# Minibinder mutations against an alphaproteobacterial nucleoside phosphorylase domain

The binder covers a helical, largely hydrophobic surface near the C-terminal end of the target, a nucleoside phosphorylase domain-containing protein from Alphaproteobacteria. All structures and outcomes described here come from computational prediction, and none has been measured.

Target sequence: MRLGIVCGLRSEAAALGKVGQGAAISGADTARAYEGTRRLIAEGAEAVVSVGLAGALTRGLQAGALFLPARVVTETGEAFEAASLPGQEGTLLGSDELVVSAAHKRRLQEASGADAVDMESHAAARAASEAGLPFYVIRAISDDAGQSLPAAARGAVTPDGDVDTWRTVLRLLRRPQDLPAMLRLGQQASLGHETLRSAGRDIVLSLTGETGPQ

Starting design, a 67-residue minibinder: DDDLERELNRAFEAFLEHYRRYQNEYDDLKDNGGSEEDIEELIRHYLPDFVHFFVHFPRLFAAYRAQ

Predicted complex (target, then binder):
Amino acid sequence: MRLGIVCGLRSEAAALGKVGQGAAISGADTARAYEGTRRLIAEGAEAVVSVGLAGALTRGLQAGALFLPARVVTETGEAFEAASLPGQEGTLLGSDELVVSAAHKRRLQEASGADAVDMESHAAARAASEAGLPFYVIRAISDDAGQSLPAAARGAVTPDGDVDTWRTVLRLLRRPQDLPAMLRLGQQASLGHETLRSAGRDIVLSLTGETGPQ
Amino acid sequence: DDDLERELNRAFEAFLEHYRRYQNEYDDLKDNGGSEEDIEELIRHYLPDFVHFFVHFPRLFAAYRAQ
């Protein structure tokens, strides 16, 4: 089955190995995710798969956890049902904005009931729904529900889906006390990437009709 | 492998020591009424080293383990 894979970061697509080649990279931008998904559909995708990291909105999801939501919702009340996967459960909130503070996460969880949040799954789901295609969501948790992102991490992602290293380090040096938080976030992101590289990649391979790790 | 991991750990510890030195100098400037220009000069001296560590040792932060 030909998959249209959508990721926020180039590193997320790279975690999938060969099957992640040709993924649409949004750079954590909802509009770019939508247009990238539409392009993959026009090129012959038979299903849409949103793959990447997500921030937890509930305490039950820890960094590195595999999260396979059955539903994607938006802040405006849209809802999209994901196609069936083994171990699928829960709700993902798709947000047009980066959610940086624990207080904001709490408000979003209370308003939506969602277990996690990302910035592109609702765009991918909407494009798939418009085309009458099944969509799947495969997430790995990066930041915990009680965690706020340090300043250096905010806006570090480029439109191309890379991390702006120079700007990130510059911001960190302006707040040197943030190093422990930055190291923790980096380690959590690494755990998330490992989950994508293993369980995430295996699920994507299974959807293509290929089986097993290499 | 084990040799690569040991090298990354040594590079990471050197990074932490260099960063601790920077943080002490930064804190000294802030505590003693250093100007914004003084802070910019300090950052300019250290920034290339920290960018170099981050660029050349991308696994550096992945090897950090919470204690």

The binder's first helix lies against target residues L172, L173, P176, L179 and L183. Its second helix crosses W166, V169, L170 and L173 and forms salt bridges with R174. Residues numbered above 67 always belong to the target, and all mutations are in the binder. Each mutant is made from and compared with the working design, the best so far, which is initially the starting design.

## F12L+V51I

F12, in the first helix, rests on target L183, while V51, in the second, contacts W166 and V169. The mutant scores below the working design. I51 additionally reaches T165, but L12 has no stable contact and binder L47 loses L173. Leucine may be too short at position 12, or the extra methylene at 51 may displace neighboring packing.

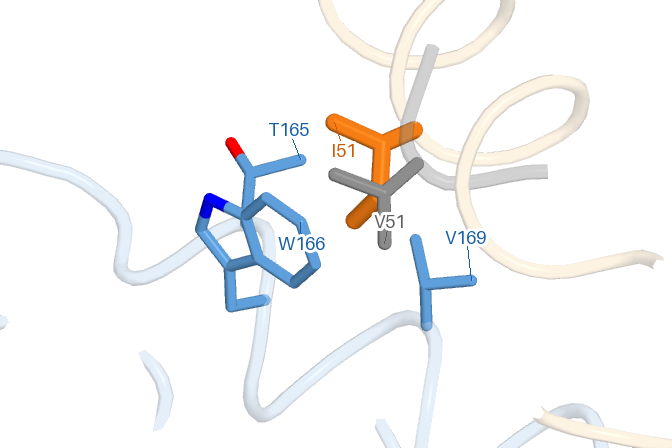
V51I with target T165, W166 and V169, showing the old side chain in gray, the new one in orange and target residues in blue. The close-ups each come from a single predicted structure, whose polar contacts are dashed; only those that persist from model to model count as bonds in the text.

## L47P+R65H

L47 sits against target W166, V169, L170 and L173, and R65, near the binder's C terminus, grazes Q187. The predicted effect is strongly negative, and no reliable binding pose emerges. Proline lacks a backbone amide hydrogen, and placing one directly before binder P48 probably distorts the second helix, although R65H may also contribute.

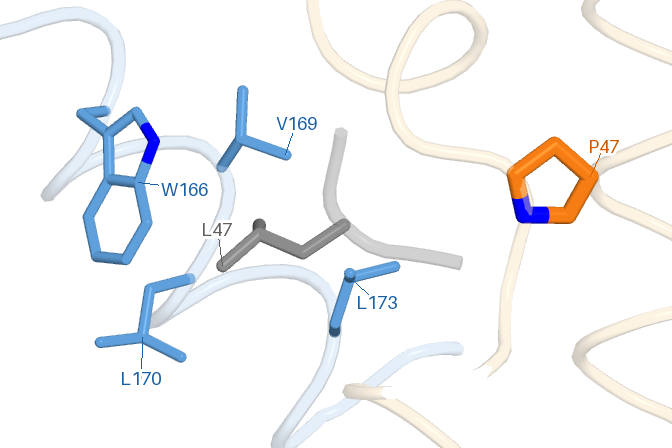
L47P overlaid on the earlier design's pose, with target W166, V169, L170 and L173.

## F54E+F61W

In the second helix, F54 contacts target V169 and F61 contacts L183. This pair is predicted to weaken binding. E54 keeps V169 and hydrogen-bonds to T165, W61 extends to G186 and Q187, and binder V51 gains T165. The added contacts do not explain the decline; one possibility is the cost of partly burying a carboxylate beside V169.

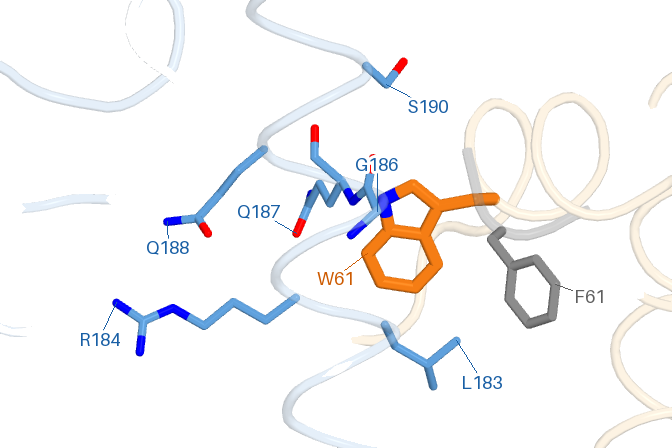
F61W with target L183, R184, G186, Q187, Q188 and S190.

## V55K+P58Q

V55 only brushes target T165, and P58, within the second helix, has no consistent target contact. The mutant is predicted to bind more tightly and becomes the working design. K55 now packs against T165 and Q58 lightly touches it. Removing a proline may regularize the helix, and long polar side chains plausibly suit this edge of the site. The gain comes even though binder E36 loses its salt bridge to R174, F61 leaves L183, and R65 approaches the similarly charged target R197.

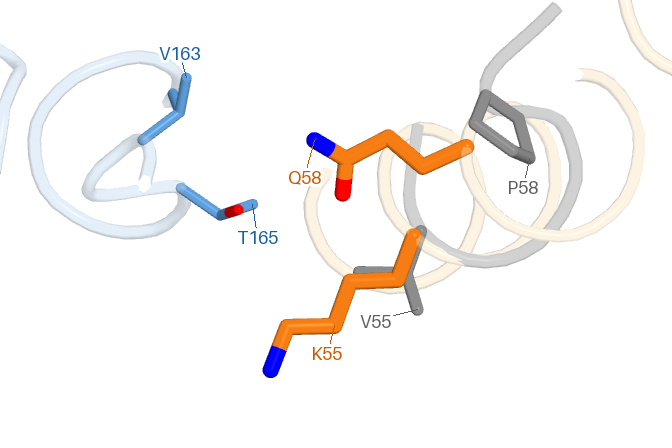
V55K and P58Q with target V163 and T165.

## Y26E+I43K+F54N

Y26, in the first helix, lies on target P176. In the second, I43 contacts L173 and R174, and F54 now rests on T165. The combination is predicted to destabilize the complex severely, leaving the binder's placement uncertain. Three packing side chains become charged or polar at once, and K43 would put a positive charge beside R174, but their individual effects cannot be separated.

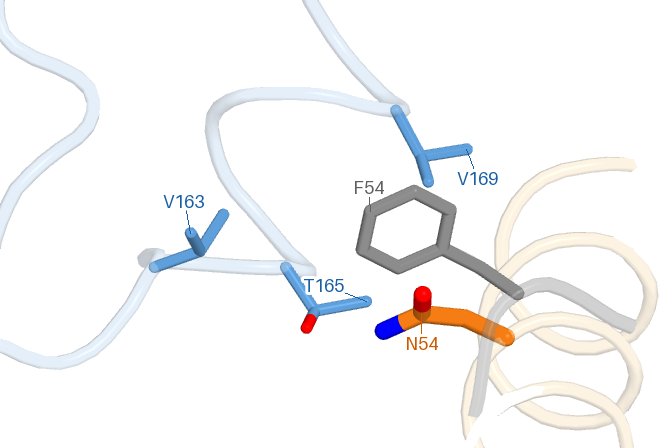
F54N overlaid on the earlier design's pose, with target V163, T165 and V169.

## F50L+F54V+R65A

F50 contacts target L173, F54 contacts T165, and R65 lies near R197, all from the second helix. The mutant scores far below the working design. L50 and V54 keep the same partners, A65 makes no lasting contact, and binder F15 loses L179. Shrinking two aromatic residues a helical turn apart may loosen the packing that positions both helices, though the contacts alone hardly account for so large a drop.

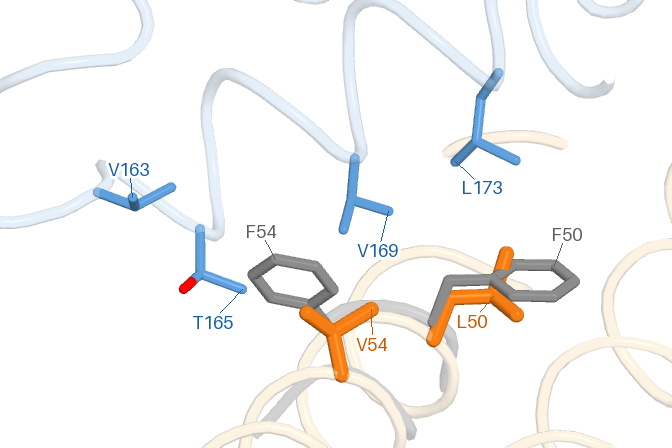
F54V and F50L with target V163, T165, V169 and L173.

## E40D+R65Q

E40, in the second helix, forms a salt bridge with target R174, whereas R65 faces the like charge of R197. The predicted effect is essentially neutral, and the working design is unchanged. The shorter D40 preserves the salt bridge, and Q65 skims S190 and R197. Unless the two mutations offset each other, either acid serves at position 40 and the repulsion at 65 costs little.

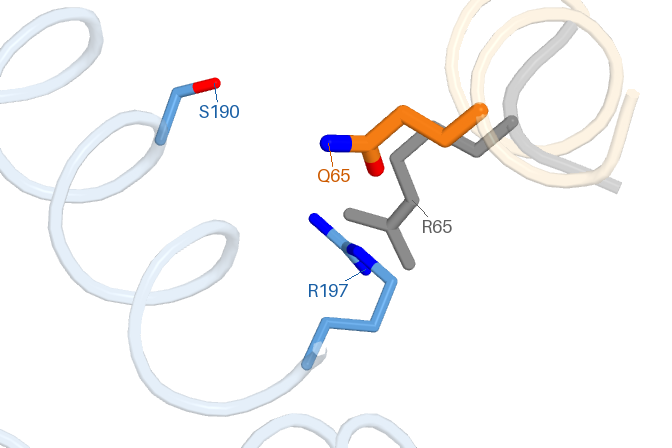
R65Q with target S190 and R197.

## Y19L+V51A

Y19, in the first helix, packs against target L172, P176 and L179 and hydrogen-bonds to the backbone of P176. V51 covers T165, W166 and V169. The mutant is predicted to bind much more weakly and has no dependable pose. Both replacements remain nonpolar but are smaller, which suggests that at least one of these positions needs enough volume to fill its part of the interface.

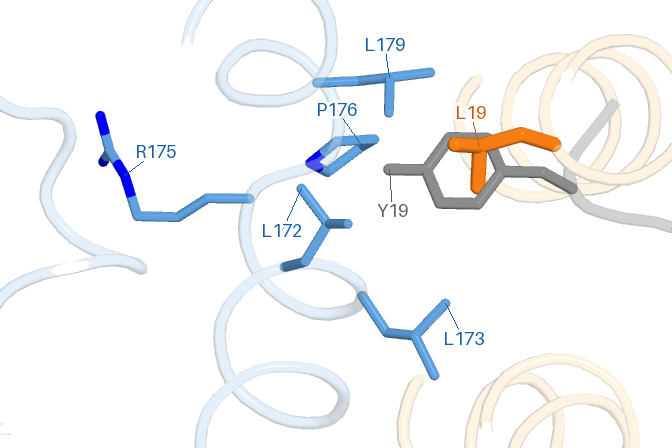
Y19L with target L172, L173, R175, P176 and L179.

## Y26R+I43K+L47K

Y26 rests on target P176, I43 on L173 and R174, and L47 on the patch formed by W166, V169, L170 and L173. The predicted effect is again strongly negative, with no well-defined complex. The three new positive charges would face hydrophobic side chains or lie near R174, so both desolvation and repulsion are plausible causes.

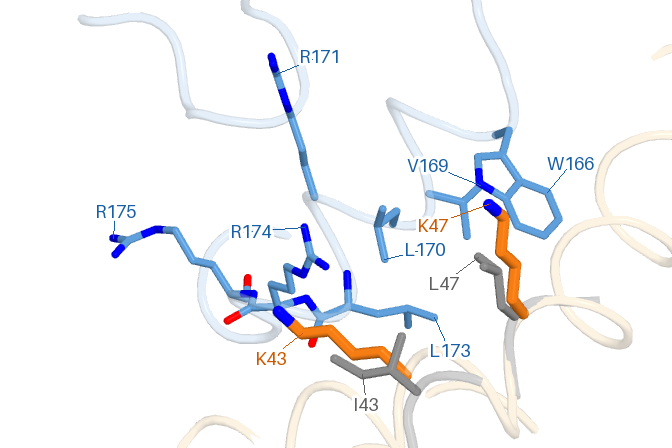
L47K and I43K overlaid on the earlier design's pose, with target W166, V169, L170, R171, L173, R174 and R175.

## L47A+F54V

L47 contacts target W166, V169, L170 and L173, and F54 contacts T165. Together the mutations are predicted to stabilize the complex, and both enter the working design. A47 only grazes the former partners of leucine, V54 keeps T165, and binder F50 gains V169. Smaller side chains may let the second helix settle closer to the target, and alanine favors helical structure. F54V also appeared in the much poorer F50L+F54V+R65A, so that result probably depended on the accompanying mutations.

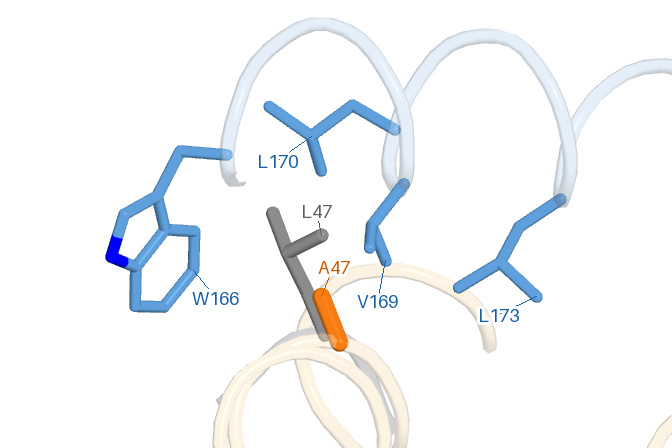
L47A with target W166, V169, L170 and L173.

## I43W+V51F

I43 lies against target L173 and R174, and V51 against T165, W166 and V169. This mutant is predicted to weaken binding sharply, and its docking is unresolved. Both positions already meet the target with compact branched side chains, so an aromatic ring at either may hold the second helix away from the surface.

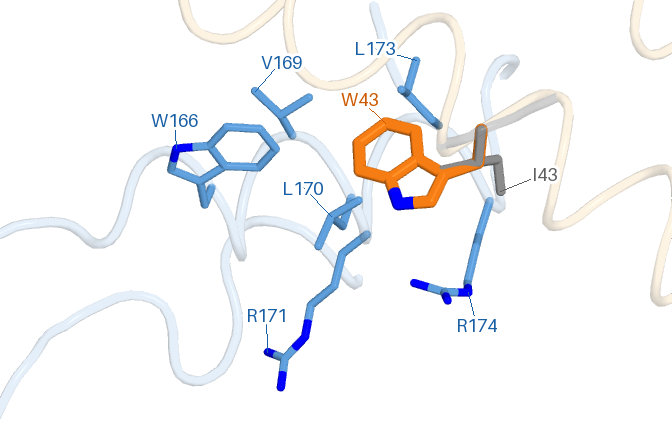
I43W overlaid on the earlier design's pose, with target W166, V169, L170, R171, L173 and R174.

## Y26F+E40G

In the working design, Y26 packs on target P176 and hydrogen-bonds to the backbone of R174, whose side chain pairs with E40. The mutant scores below that design. F26 retains P176 but lacks the hydrogen-bonding hydroxyl, and G40 has only marginal contact with R174. Losing these polar interactions is the likely cause, perhaps compounded by glycine's low helix propensity.

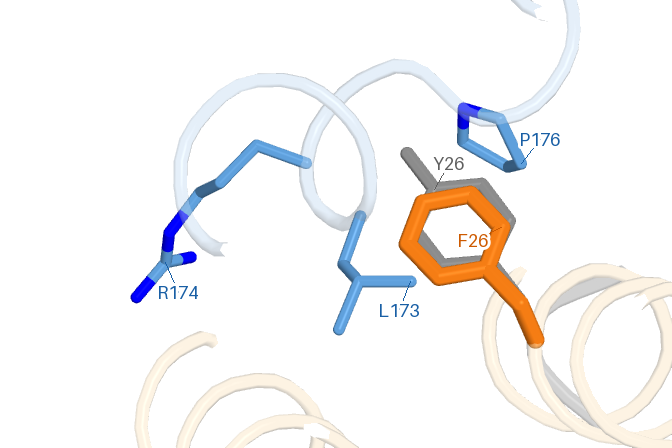
Y26F with target L173, R174 and P176.

## E40W+F61H

E40 makes its salt bridge to target R174, while F61 no longer has a persistent target contact. The pair is predicted to destabilize the complex. W40 and the neighboring binder residue I39 pack against R174, and H61 brushes S190. Packing on the arginine appears not to replace charge pairing, although an effect of F61H cannot be excluded.

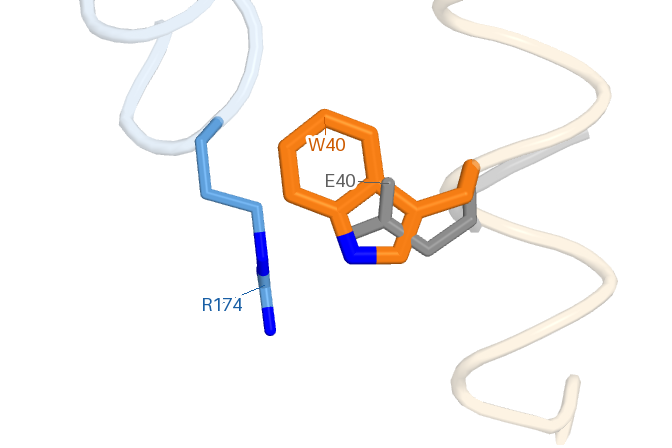
E40W with target R174.

## Y19F+E40D+Q58K

Y19 contacts target L172, P176 and L179 and hydrogen-bonds to the P176 backbone. E40 pairs with R174, and Q58 now has no regular partner. The mutations are predicted to strengthen binding, and all three are carried forward. F19 gives up the hydrogen bond but adds L173 to its packing, D40 keeps the salt bridge, and K58 hydrogen-bonds to T165. Because E40D was part of a neutral pair earlier, the gain more likely comes from a fully nonpolar ring among the leucines, the new bond to T165, or both.

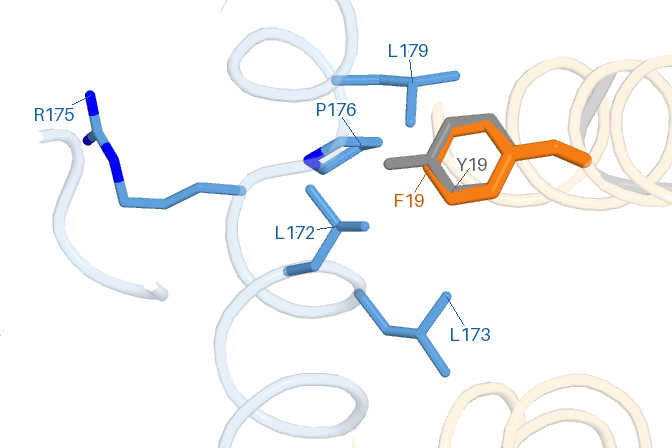
Y19F with target L172, L173, R175, P176 and L179.

## Q23S+F53A

Q23, in the first helix, packs against target P176; F53, in the second, makes no sustained contact with the target. The predicted effect is negative. S23 scarcely reaches P176 and A53 stays out of the interface, although binder K55 regains T165. Serine may leave P176 less covered, and removing the F53 ring may disturb the binder's own packing.

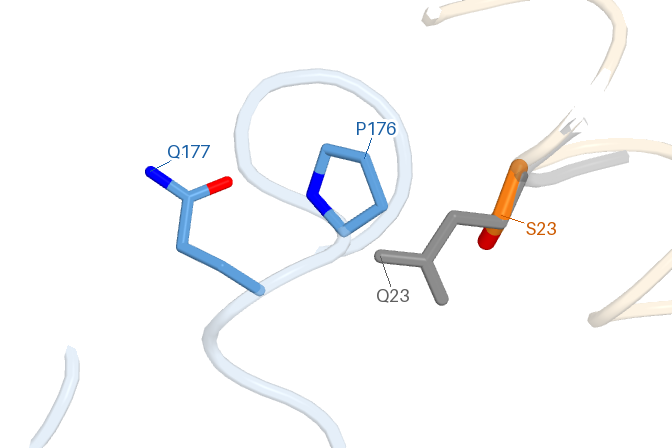
Q23S with target P176 and Q177.

## F15M+Y22I+A47L

In the first helix, F15 contacts target L179, and Y22 packs on L173 and P176 while hydrogen-bonding to the L173 backbone. A47 now rests on W166. The mutant scores far below the working design and cannot be placed reliably on the target. Leucine at 47 was compatible with earlier poses, so the lost aromatic rings are the likelier cause, particularly as isoleucine cannot reproduce the hydrogen bond of Y22.

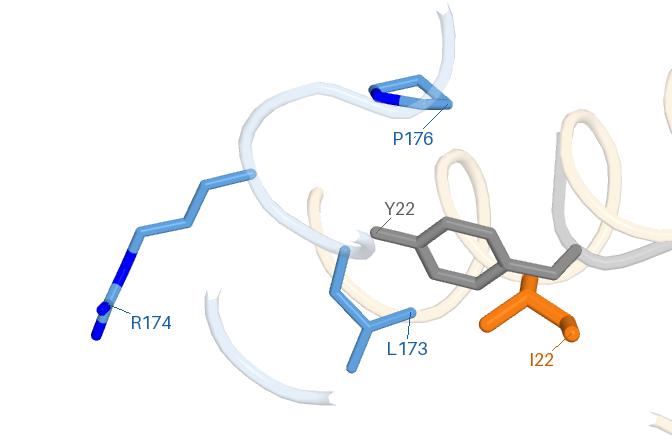
Y22I with target L173, R174 and P176.

## Q23I+Y26L+V51M

Q23 and Y26 both contact target P176, with Y26 also bonded to the R174 backbone, and V51 sits on T165, W166 and V169. The mutant is predicted to bind more weakly. All three replacements keep their packing partners, but the hydrogen bond from position 26 disappears and binder F50 loses V169. The missing hydroxyl may matter, as suggested for Y26F, and the longer methionine may crowd F50 away from V169.

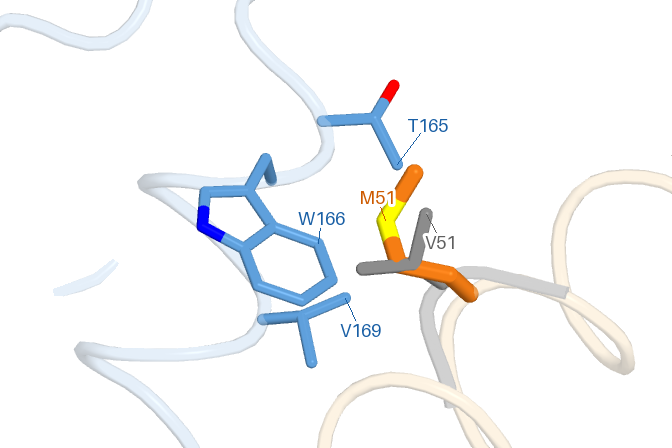
V51M with target T165, W166 and V169.

## Y26M+V54N

Y26 contacts target P176 and the backbone of R174, and V54 packs against T165. A large destabilization of the complex is predicted, and no convincing pose is found. Methionine offers neither the ring nor the hydroxyl of tyrosine, while asparagine is polar and a poor helix former. Y26E+I43K+F54N behaved similarly, but it also altered both positions, so their contributions remain entangled.

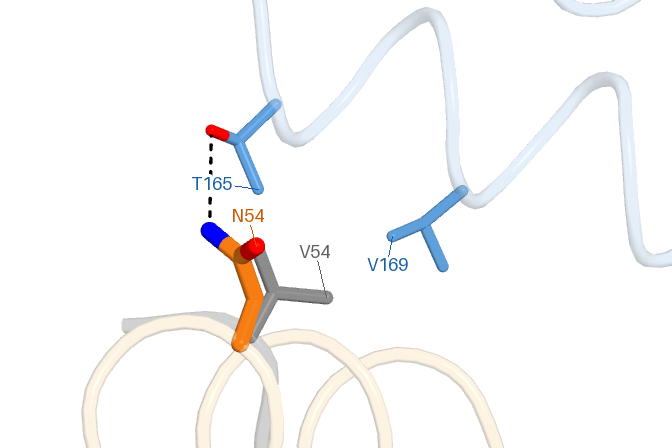
V54N with target T165 and V169.

## The resulting design

The best design overall is the one produced by Y19F+E40D+Q58K. Relative to the start it carries Y19F+E40D+L47A+F54V+V55K+P58K. It scores far above the starting design, and its interface is predicted with confidence.

Final sequence: DDDLERELNRAFEAFLEHFRRYQNEYDDLKDNGGSEEDIDELIRHYAPDFVHFVKHFKRLFAAYRAQ

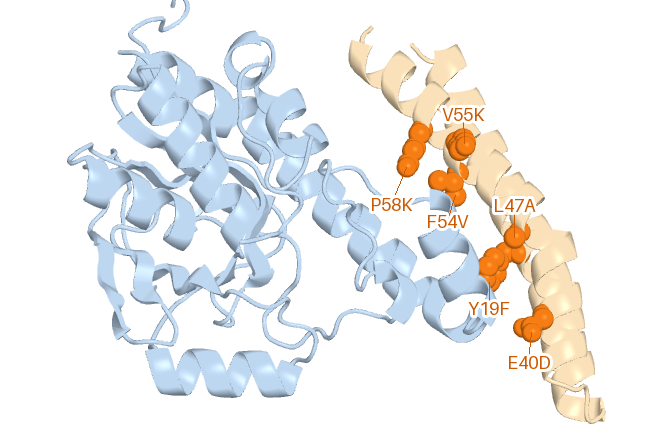
The whole final complex, with the target in pale blue, the binder in pale orange and side chains that differ from the start as orange spheres.

## What the predictions favor at this site

Every mutant combines several mutations, so the preferences at individual positions are inferences. On the first helix, the predictions favor aromatic coverage of the target's hydrophobic surface: F12 on L183, F15 on L179, and F19 among L172, L173, P176 and L179. Tyrosines suit positions 22 and 26, where they pack on P176 and hydrogen-bond to the backbone of L173 and R174, respectively. Q23 adds further cover for P176.

On the second helix, the predictions favor compact nonpolar residues: I43 against target L173 and R174, A47 and P48 against W166, V51 against T165, W166 and V169, and V54 against T165. These accompany one aromatic ring, F50, on V169 and L173. Acidic residues at 36 and 40 complement target R174, with either glutamate or aspartate serving at 40, and lysine at 58 offers a hydrogen bond to T165.

The predictions disfavor mutants that place positive charge at 43 or 47, proline at 47, large rings at 43 or 51, or polar residues at 54. They also disfavor those that remove the tyrosine at 22 or 26, the ring at 12, 15, 19 or 50, or the acid at 40. Added contacts alone do not reliably improve a design against this target; side chains that match the available space and the local charge appear to matter more.